# Reshaping a minibinder against a COX assembly protein

The target was a mitochondrial COX assembly protein from Eurotiomycetes fungi. Its binding site spanned helices and adjoining loops, mixing hydrophobic patches with polar and charged side chains.

Target sequence: MTTTNPRYNLRNPLPLSAAQEAEVKQLYYKRVRAYCAPEIKAFAECAVNRTVTATWVCRAQRLAMNSCMIEHAKPEEEDRAREEWFASHEERRRAKLEEQERVEKRREEVIRMMREDEQRKSEAKAKAAGKSS

Starting minibinder, 66 residues: QKEEIKKIILRPIFIKDFLKQYKRINPHSGGGSSYEERAALEAFLEIAEELVDIILEKEKKQNKSQ

Modelled complex:
Amino acid sequence: MTTTNPRYNLRNPLPLSAAQEAEVKQLYYKRVRAYCAPEIKAFAECAVNRTVTATWVCRAQRLAMNSCMIEHAKPEEEDRAREEWFASHEERRRAKLEEQERVEKRREEVIRMMREDEQRKSEAKAKAAGKSS
Amino acid sequence: QKEEIKKIILRPIFIKDFLKQYKRINPHSGGGSSYEERAALEAFLEIAEELVDIILEKEKKQNKSQ
């Protein structure tokens, strides 16, 4: 008998959030764009001031761009983007936590210094007020 | 307005042509709902939208510099 609500969530064995999946997708698009940059540029240059007619006037450039994308925009490239995301993600997460810790330590130090200063002022005020003997 | 019209017009045209070319290159992909085809289409749509924006921006720069 298998449970339908396991602690590790079988629907998402790599527990990536929707935001994290979007980050993986952006890396995927970036990788494909990098491979096909010459073809994309060639089509864009042909299409300037011809956007209505570019689909047929710039047919050669369009077909070359499409062929490049079909060759490189594959699940394997998305898997590589996911691997890149994981490799950098733990590094970014660790750096973010370290920065948060440094910021919190600075906040605590400033608060301590402010409390110490208020204590000195209160002690000075008490000494001045206690001048009556 | 012009940017929205171009996005609409170019997107359907690019999608139809891209899928036709995909099937020509990959005739074994079947009914066109494969994971491989969807991955390629998603990348194409994102790059095509960016491409339209780049073209329109270049046109604006060219006119503005005059």

All structures and binding changes were computed, and none was checked by experiment. Each candidate was made from, and compared with, the best design so far, called the reference. Target residues are labelled as such; all others belong to the binder.

## The two binder helices

The first candidate combined p.Asp17Leu, p.Glu50Tyr and p.Leu51Ala, and predicted affinity fell sharply. Salt bridges to target Arg62 and Arg33 disappeared, and Ala51 scarcely reached the surface where leucine had met target Phe43, Ala44 and Met65. Which loss mattered, if any, could not be separated.

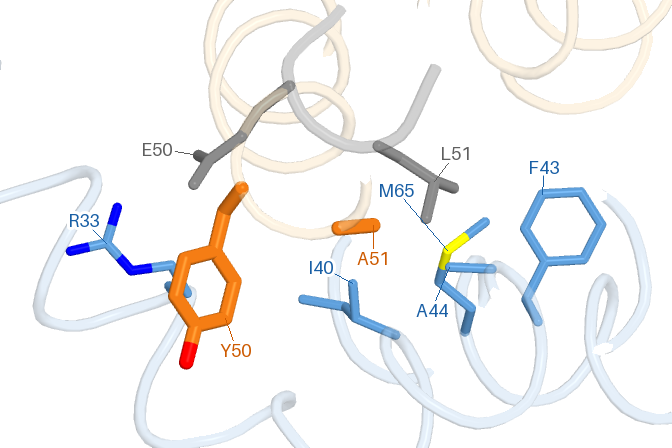
Substitutions p.Leu51Ala and p.Glu50Tyr near target Arg33, Phe43 and Met65, with old side chains gray, new ones orange and target residues blue. The close-ups each come from a single predicted structure, whose polar contacts are dashed; some don't hold up in repeat predictions, and the text doesn't count them.

Together, p.Phe18His, p.Gln21Glu, p.Asn26Arg and p.Glu46Leu produced a large predicted loss. Glu21 lacked glutamine's hydrogen bonds to target Asn66, Ser67 and the Leu63 backbone, plausibly because a carboxylate cannot donate them as an amide can. Arg26 also brought positive charge close to target Lys74.

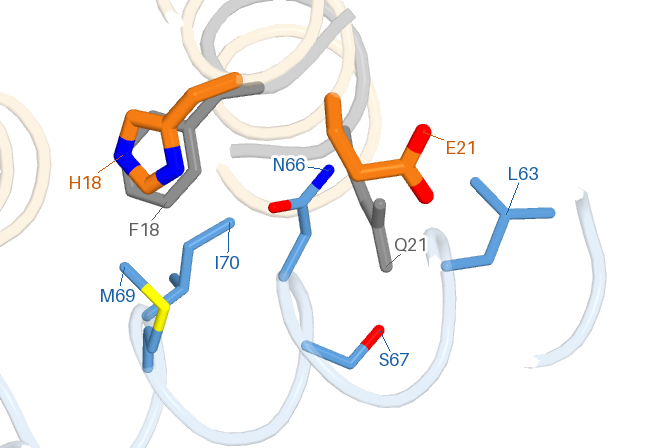
Substitutions p.Gln21Glu and p.Phe18His beside target Asn66, Ser67 and Ile70.

With p.Lys23Arg, p.Ala39Leu and p.Glu50Tyr, predicted binding improved. Leu39 kept the backbone hydrogen bond to target Tyr28 and added contacts with target Tyr28 and Glu78, suggesting that it filled space alanine had left empty. Tyr50 gave up a salt bridge but lay against target Arg33 and Ile40, while Tyr35 gained a hydrogen bond to target Glu78. Arg23 made no lasting contact. All three substitutions entered the reference.

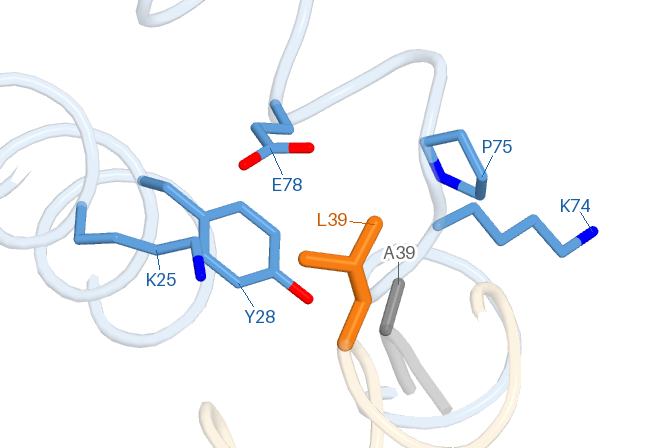
Substitution p.Ala39Leu among target Tyr28, Pro75 and Glu78.

The set p.Tyr35Phe, p.Glu42Lys, p.Ala43Val and p.Ile55Met was predicted to be strongly damaging. Lacking a hydroxyl, Phe35 lost the hydrogen bond to target Glu78, and the charge reversal at position 42 removed the salt bridge to target Lys25. Val43 touched more of the target, apparently without compensating.

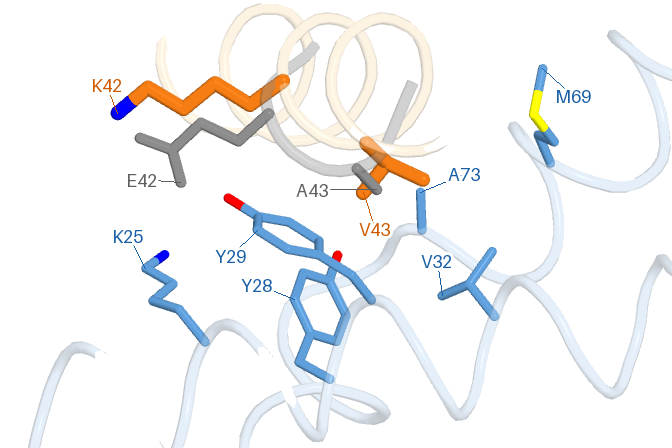
Substitutions p.Ala43Val and p.Glu42Lys facing target Lys25, Tyr28 and Tyr29.

## The central surface and its flanks

After p.Asp17Glu, p.Glu46Tyr and p.Leu51Pro, predicted binding was greatly reduced. The binder could not be placed reliably, so its new contacts were unknown. Proline lacks the backbone amide hydrogen that helices use and may have distorted the second helix opposite target Phe43.

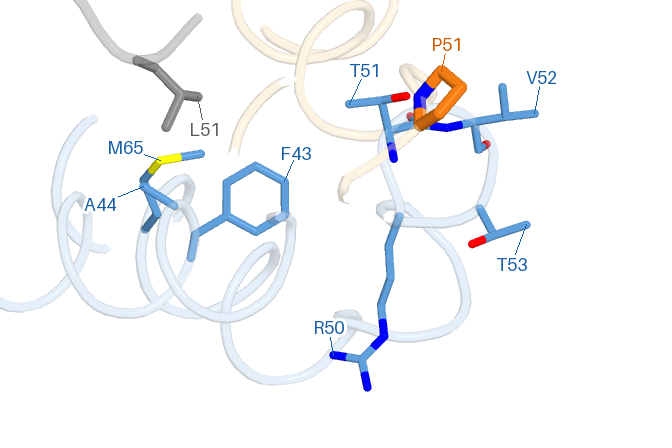
Substitution p.Leu51Pro, overlaid on the reference pose near target Phe43, Ala44 and Met65.

A candidate carrying p.Asp17Tyr, p.Leu39Met, p.Phe44Ile and p.Tyr50Lys showed a large predicted loss. No dependable complex emerged to explain it. In the reference, Phe44 had rested against target Met65 and Met69, whose flexible, sulfur-containing side chains generally suit aromatic rings.

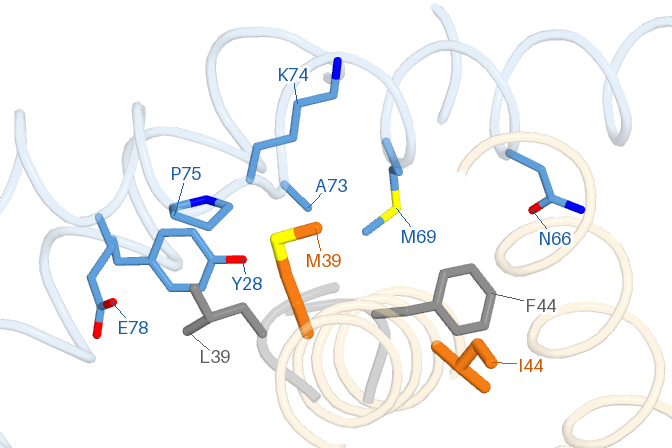
Substitutions p.Leu39Met and p.Phe44Ile, overlaid on the reference pose near target Tyr28, Met69 and Pro75.

Introducing p.Asp17Trp, p.Asn26Phe, p.Leu51Trp and p.Glu59Tyr lowered predicted affinity steeply. Glu59 had hydrogen-bonded to the backbone of target Asn49, and Leu51 had adjoined target Phe43. The bulky aromatic replacements may have crowded the interface, but the placement was too uncertain to tell.

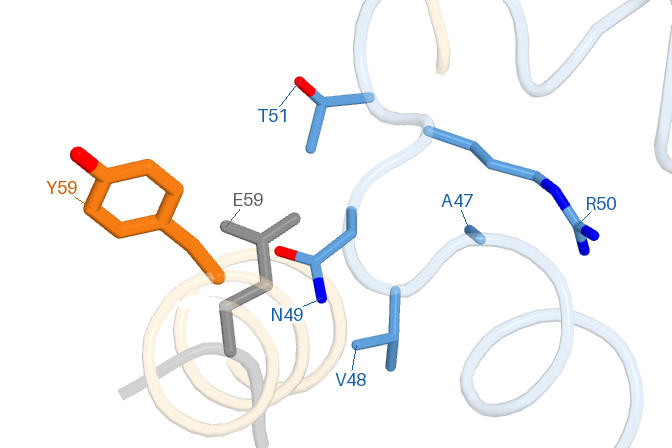
Substitution p.Glu59Tyr, overlaid on the reference pose beside target Val48 and Asn49.

With p.Ile25Trp, p.Leu39Phe, p.Leu51Val and p.Glu59Arg, predicted affinity fell. Phe39 reached target Lys74 but lost the backbone hydrogen bond to target Tyr28, so the ring may have fitted less well than leucine. Val51 retained only target Phe43, and Arg59 hydrogen-bonded to target Val48 and Thr51 instead of target Asn49.

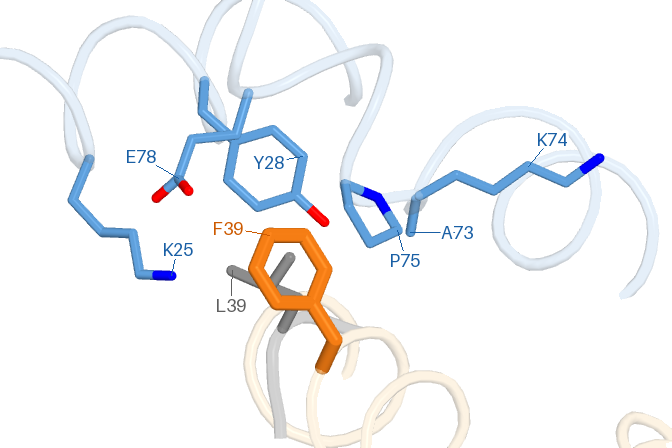
Substitution p.Leu39Phe among target Tyr28, Lys74 and Pro75.

Combining p.Asp17Ile, p.Phe18Leu, p.Ala40Gln and p.Lys58Glu greatly reduced predicted binding. The binder shifted, leaving Ile17 and Leu18 without stable partners, and Gln21 lost its hydrogen bonds to target Leu63 and Ser67. This stretch of the first helix appeared to have loosened its hold.

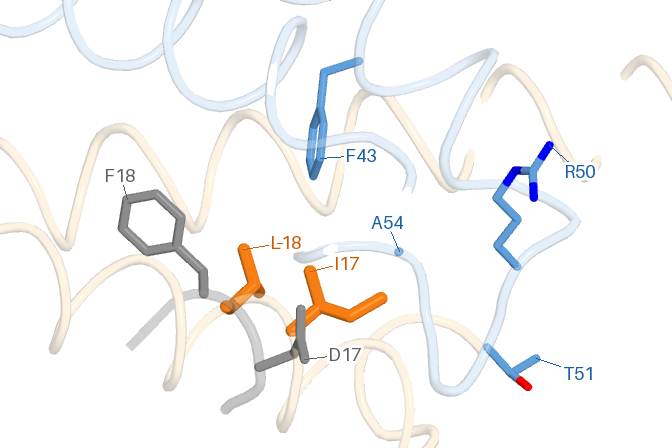
Substitutions p.Asp17Ile and p.Phe18Leu, with the old binder laid onto the new pose and target Phe43, Thr51 and Ala54 drawn.

## The second helix and target Tyr29

Substitutions p.Phe44Val, p.Glu46Met, p.Ile47Phe and p.Glu59Met were predicted to be severely damaging together. Phe47 added contact with target Val32, but the smaller Val44 no longer reached target Met65, and Met59 lost the hydrogen bond to target Asn49. Extra bulk at one position seemingly could not replace interactions lost at others.

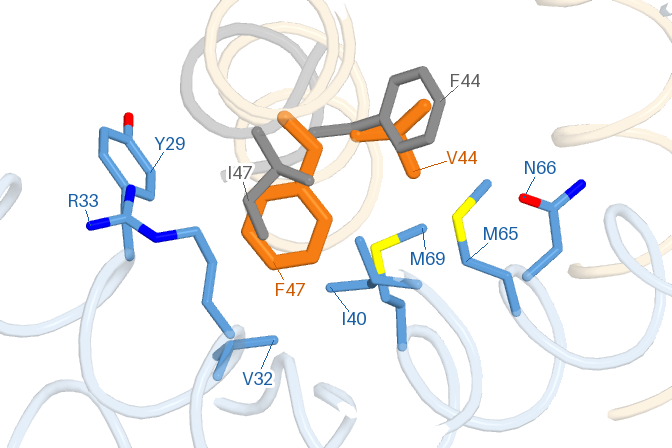
Substitutions p.Ile47Phe and p.Phe44Val against target Val32, Met65 and Met69.

For p.Glu42Leu, p.Glu46Asp and p.Ile54Glu, the predicted loss was large. Asp46 formed a salt bridge with target Arg33, but Leu42 could not keep the one with target Lys25. Glu54 also abandoned isoleucine's contact with target Ala44, whose methyl group offers little to a charged side chain.

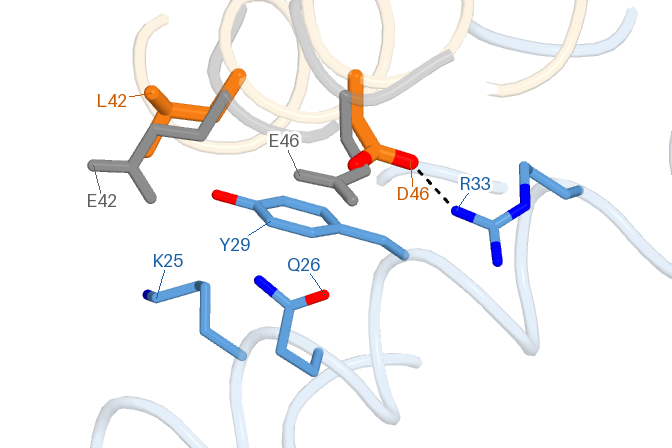
Substitutions p.Glu46Asp and p.Glu42Leu near target Lys25, Tyr29 and Arg33.

## The first helix and target Arg62 to Ile70

When p.Gln21Glu, p.Ala43Glu and p.Gln62Tyr were introduced, predicted affinity dropped sharply. Glu21 again lost glutamine's hydrogen bonds and touched only target Ile70. Glu43 placed a charge against hydrophobic target Val32, and Tyr62 lost the hydrogen bond to target Asn49. Any of these could have contributed.

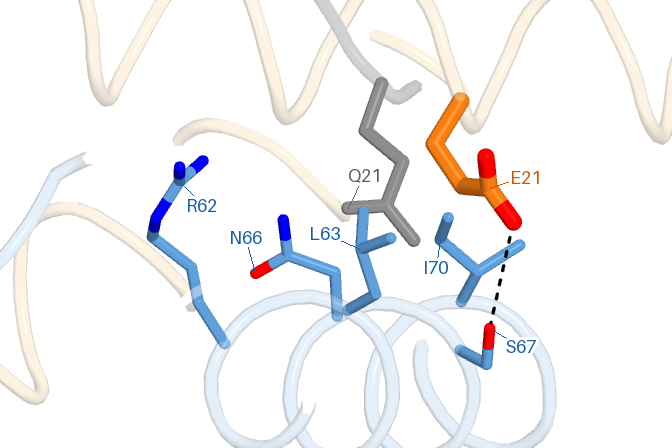
Substitution p.Gln21Glu opposite target Leu63, Asn66, Ser67 and Ile70.

The combination of p.Phe14Leu, p.Asp17Leu, p.Leu51Ala and p.Lys58Ile gave a predicted gain. Leu14 and Ile58 kept their predecessors' partners, while Ala51 only grazed the target. Leu17 lost aspartate's polar bonds but lay against target Thr55 and Arg62, whose methyl and methylene groups can accommodate leucine. Elsewhere, Lys6 hydrogen-bonded to the backbone of target Arg50, Ile13 met target Thr55, and Phe18 reached target Met69.

All four substitutions were carried forward. Both p.Asp17Leu and p.Leu51Ala had accompanied a large predicted loss in the first candidate, so their effect probably depended on the surrounding sequence. Perhaps the smaller residue at position 14 let the helices settle differently.

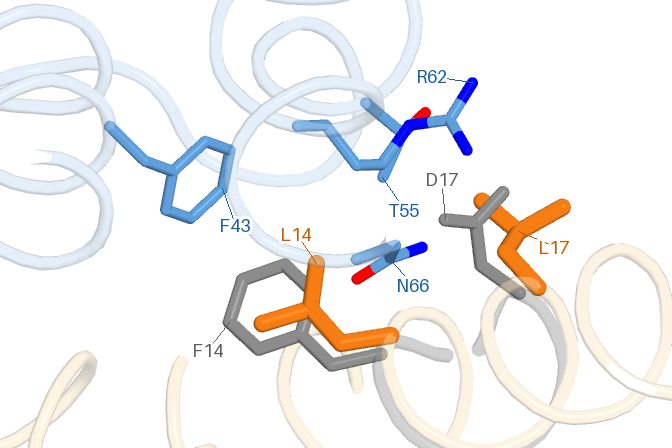
Substitutions p.Asp17Leu and p.Phe14Leu beside target Phe43, Thr55 and Arg62.

Against this reference, p.Gln21Ser, p.Tyr22Glu, p.Glu46Tyr and p.Gln62Ser left predicted binding much reduced. Ser21 kept a hydrogen bond to target Asn66 but seemed too short for glutamine's other contacts. Glu22 hardly reached target Ile70, and Ser62 lost target Asn49. A new hydrogen bond from Tyr46 to target Arg33 was evidently insufficient.

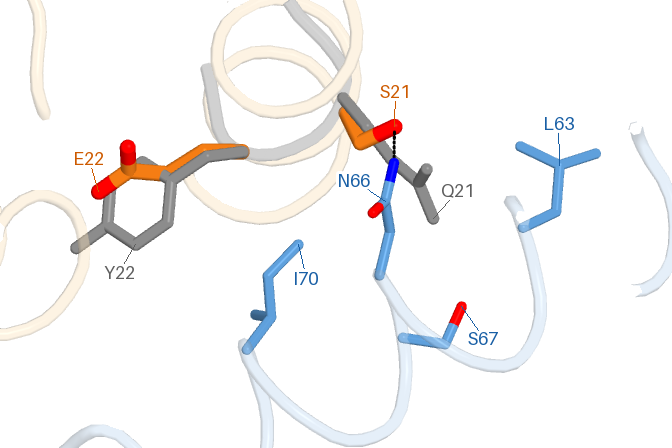
Substitutions p.Gln21Ser and p.Tyr22Glu near target Asn66, Ser67 and Ile70.

## The surface around target Tyr28 and Met69

Substitutions p.Leu39His, p.Phe44Lys and p.Gln62Val brought a large predicted loss. His39 hydrogen-bonded to target Glu78, but Tyr35 stopped doing so. Lys44 gained a hydrogen bond to target Asn66 while losing target Met65, and Val62 released target Asn49. The new polar bonds probably did not repay the lost contacts.

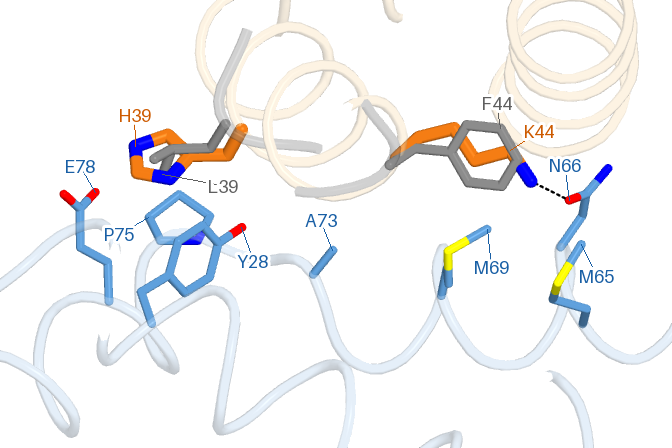
Substitutions p.Leu39His and p.Phe44Lys with target Tyr28, Asn66, Met69 and Glu78.

With p.Leu17Asn, p.Ala43Gly, p.Phe44Leu and p.Ile54Arg, predicted affinity fell steeply. No trustworthy arrangement was obtained, so the cause remained open. The substitutions reduced the hydrophobic character of positions that had faced target Thr55, Tyr28, Met65 and Ala44, and glycine may also have destabilized the helix.

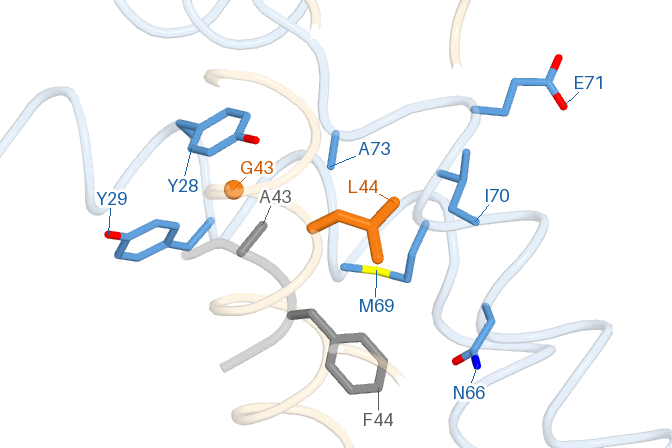
Substitutions p.Phe44Leu and p.Ala43Gly, overlaid on the reference pose near target Tyr28 and Met69.

The candidate bearing p.Ala43Val, p.Ile58Tyr and p.Gln62Ser had reduced predicted binding. Val43 and Tyr58 both widened their contacts, yet Phe18 lost target Met69, Phe44 lost target Met65, and Ser62 made no hydrogen bond to target Asn49. The added bulk may have held the binder away from the methionines.

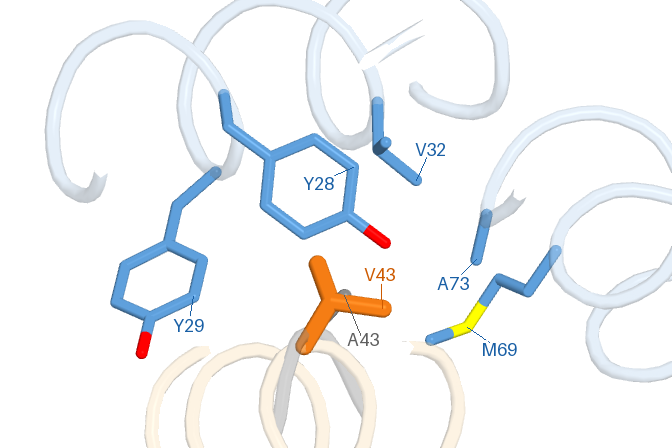
Substitution p.Ala43Val among target Tyr28, Tyr29, Val32 and Ala73.

Taken together, p.Phe18Val, p.Glu36Asp, p.Leu39Ser and p.Ile55Leu were predicted to be highly damaging. The modelled complex was too uncertain to interpret. Shorter side chains could have weakened Phe18's former contacts with target Met69 and Ile70, and Leu39's with target Tyr28 and Pro75.

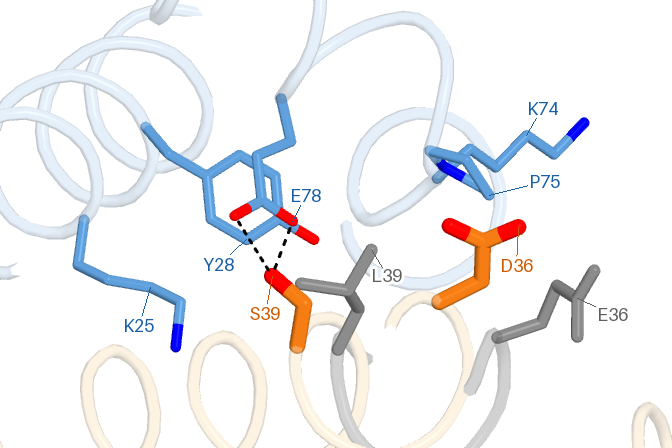
Substitutions p.Leu39Ser and p.Glu36Asp near target Tyr28, Pro75 and Glu78.

## The whole interface

The best design overall carried p.Phe14Leu, p.Asp17Leu, p.Lys23Arg, p.Ala39Leu, p.Glu50Tyr, p.Leu51Ala and p.Lys58Ile. Its predicted binding was improved over the start, and its interface was modelled with confidence.

Final sequence: QKEEIKKIILRPILIKLFLKQYRRINPHSGGGSSYEERLALEAFLEIAEYAVDIILEIEKKQNKSQ

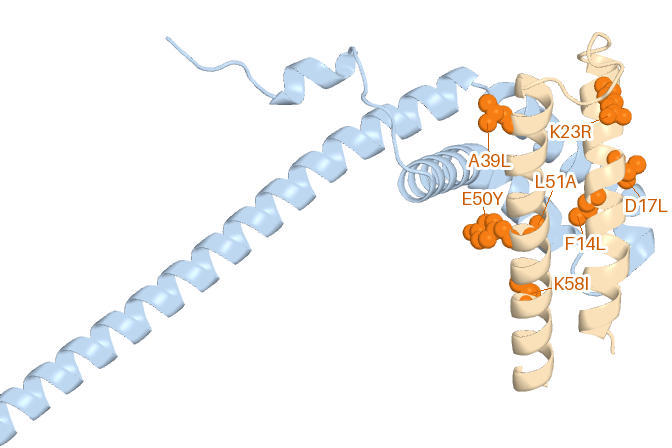
The final complex, with the target pale blue, the binder pale orange and side chains that differ from the start as orange spheres.

Because substitutions always came in groups, preferences at single positions remained inferences. On the first helix, the predictions favored leucines at 14 and 17 facing target Phe43, Thr55 and Arg62, aromatic residues at 18 and 22 against target Ile70, and Gln21 hydrogen-bonding to target Asn66 and Ser67.

On the second helix, they favored Leu39 and a small Ala43 beside target Tyr28, Phe44 against target Met65 and Met69, Ile47 and Tyr50 over target Ile40, and isoleucines at 54, 55 and 58 along target Ala44 to Val48. Ala51 was accommodated in this setting. Polar partners bordered that surface: Tyr35 for target Glu78, Glu42 for target Lys25, and Glu59 and Gln62 for target Asn49.

The predictions disfavored combinations that replaced Gln21 or Phe44, removed those bordering polar bonds, enlarged position 43, or put proline or glycine into the second helix.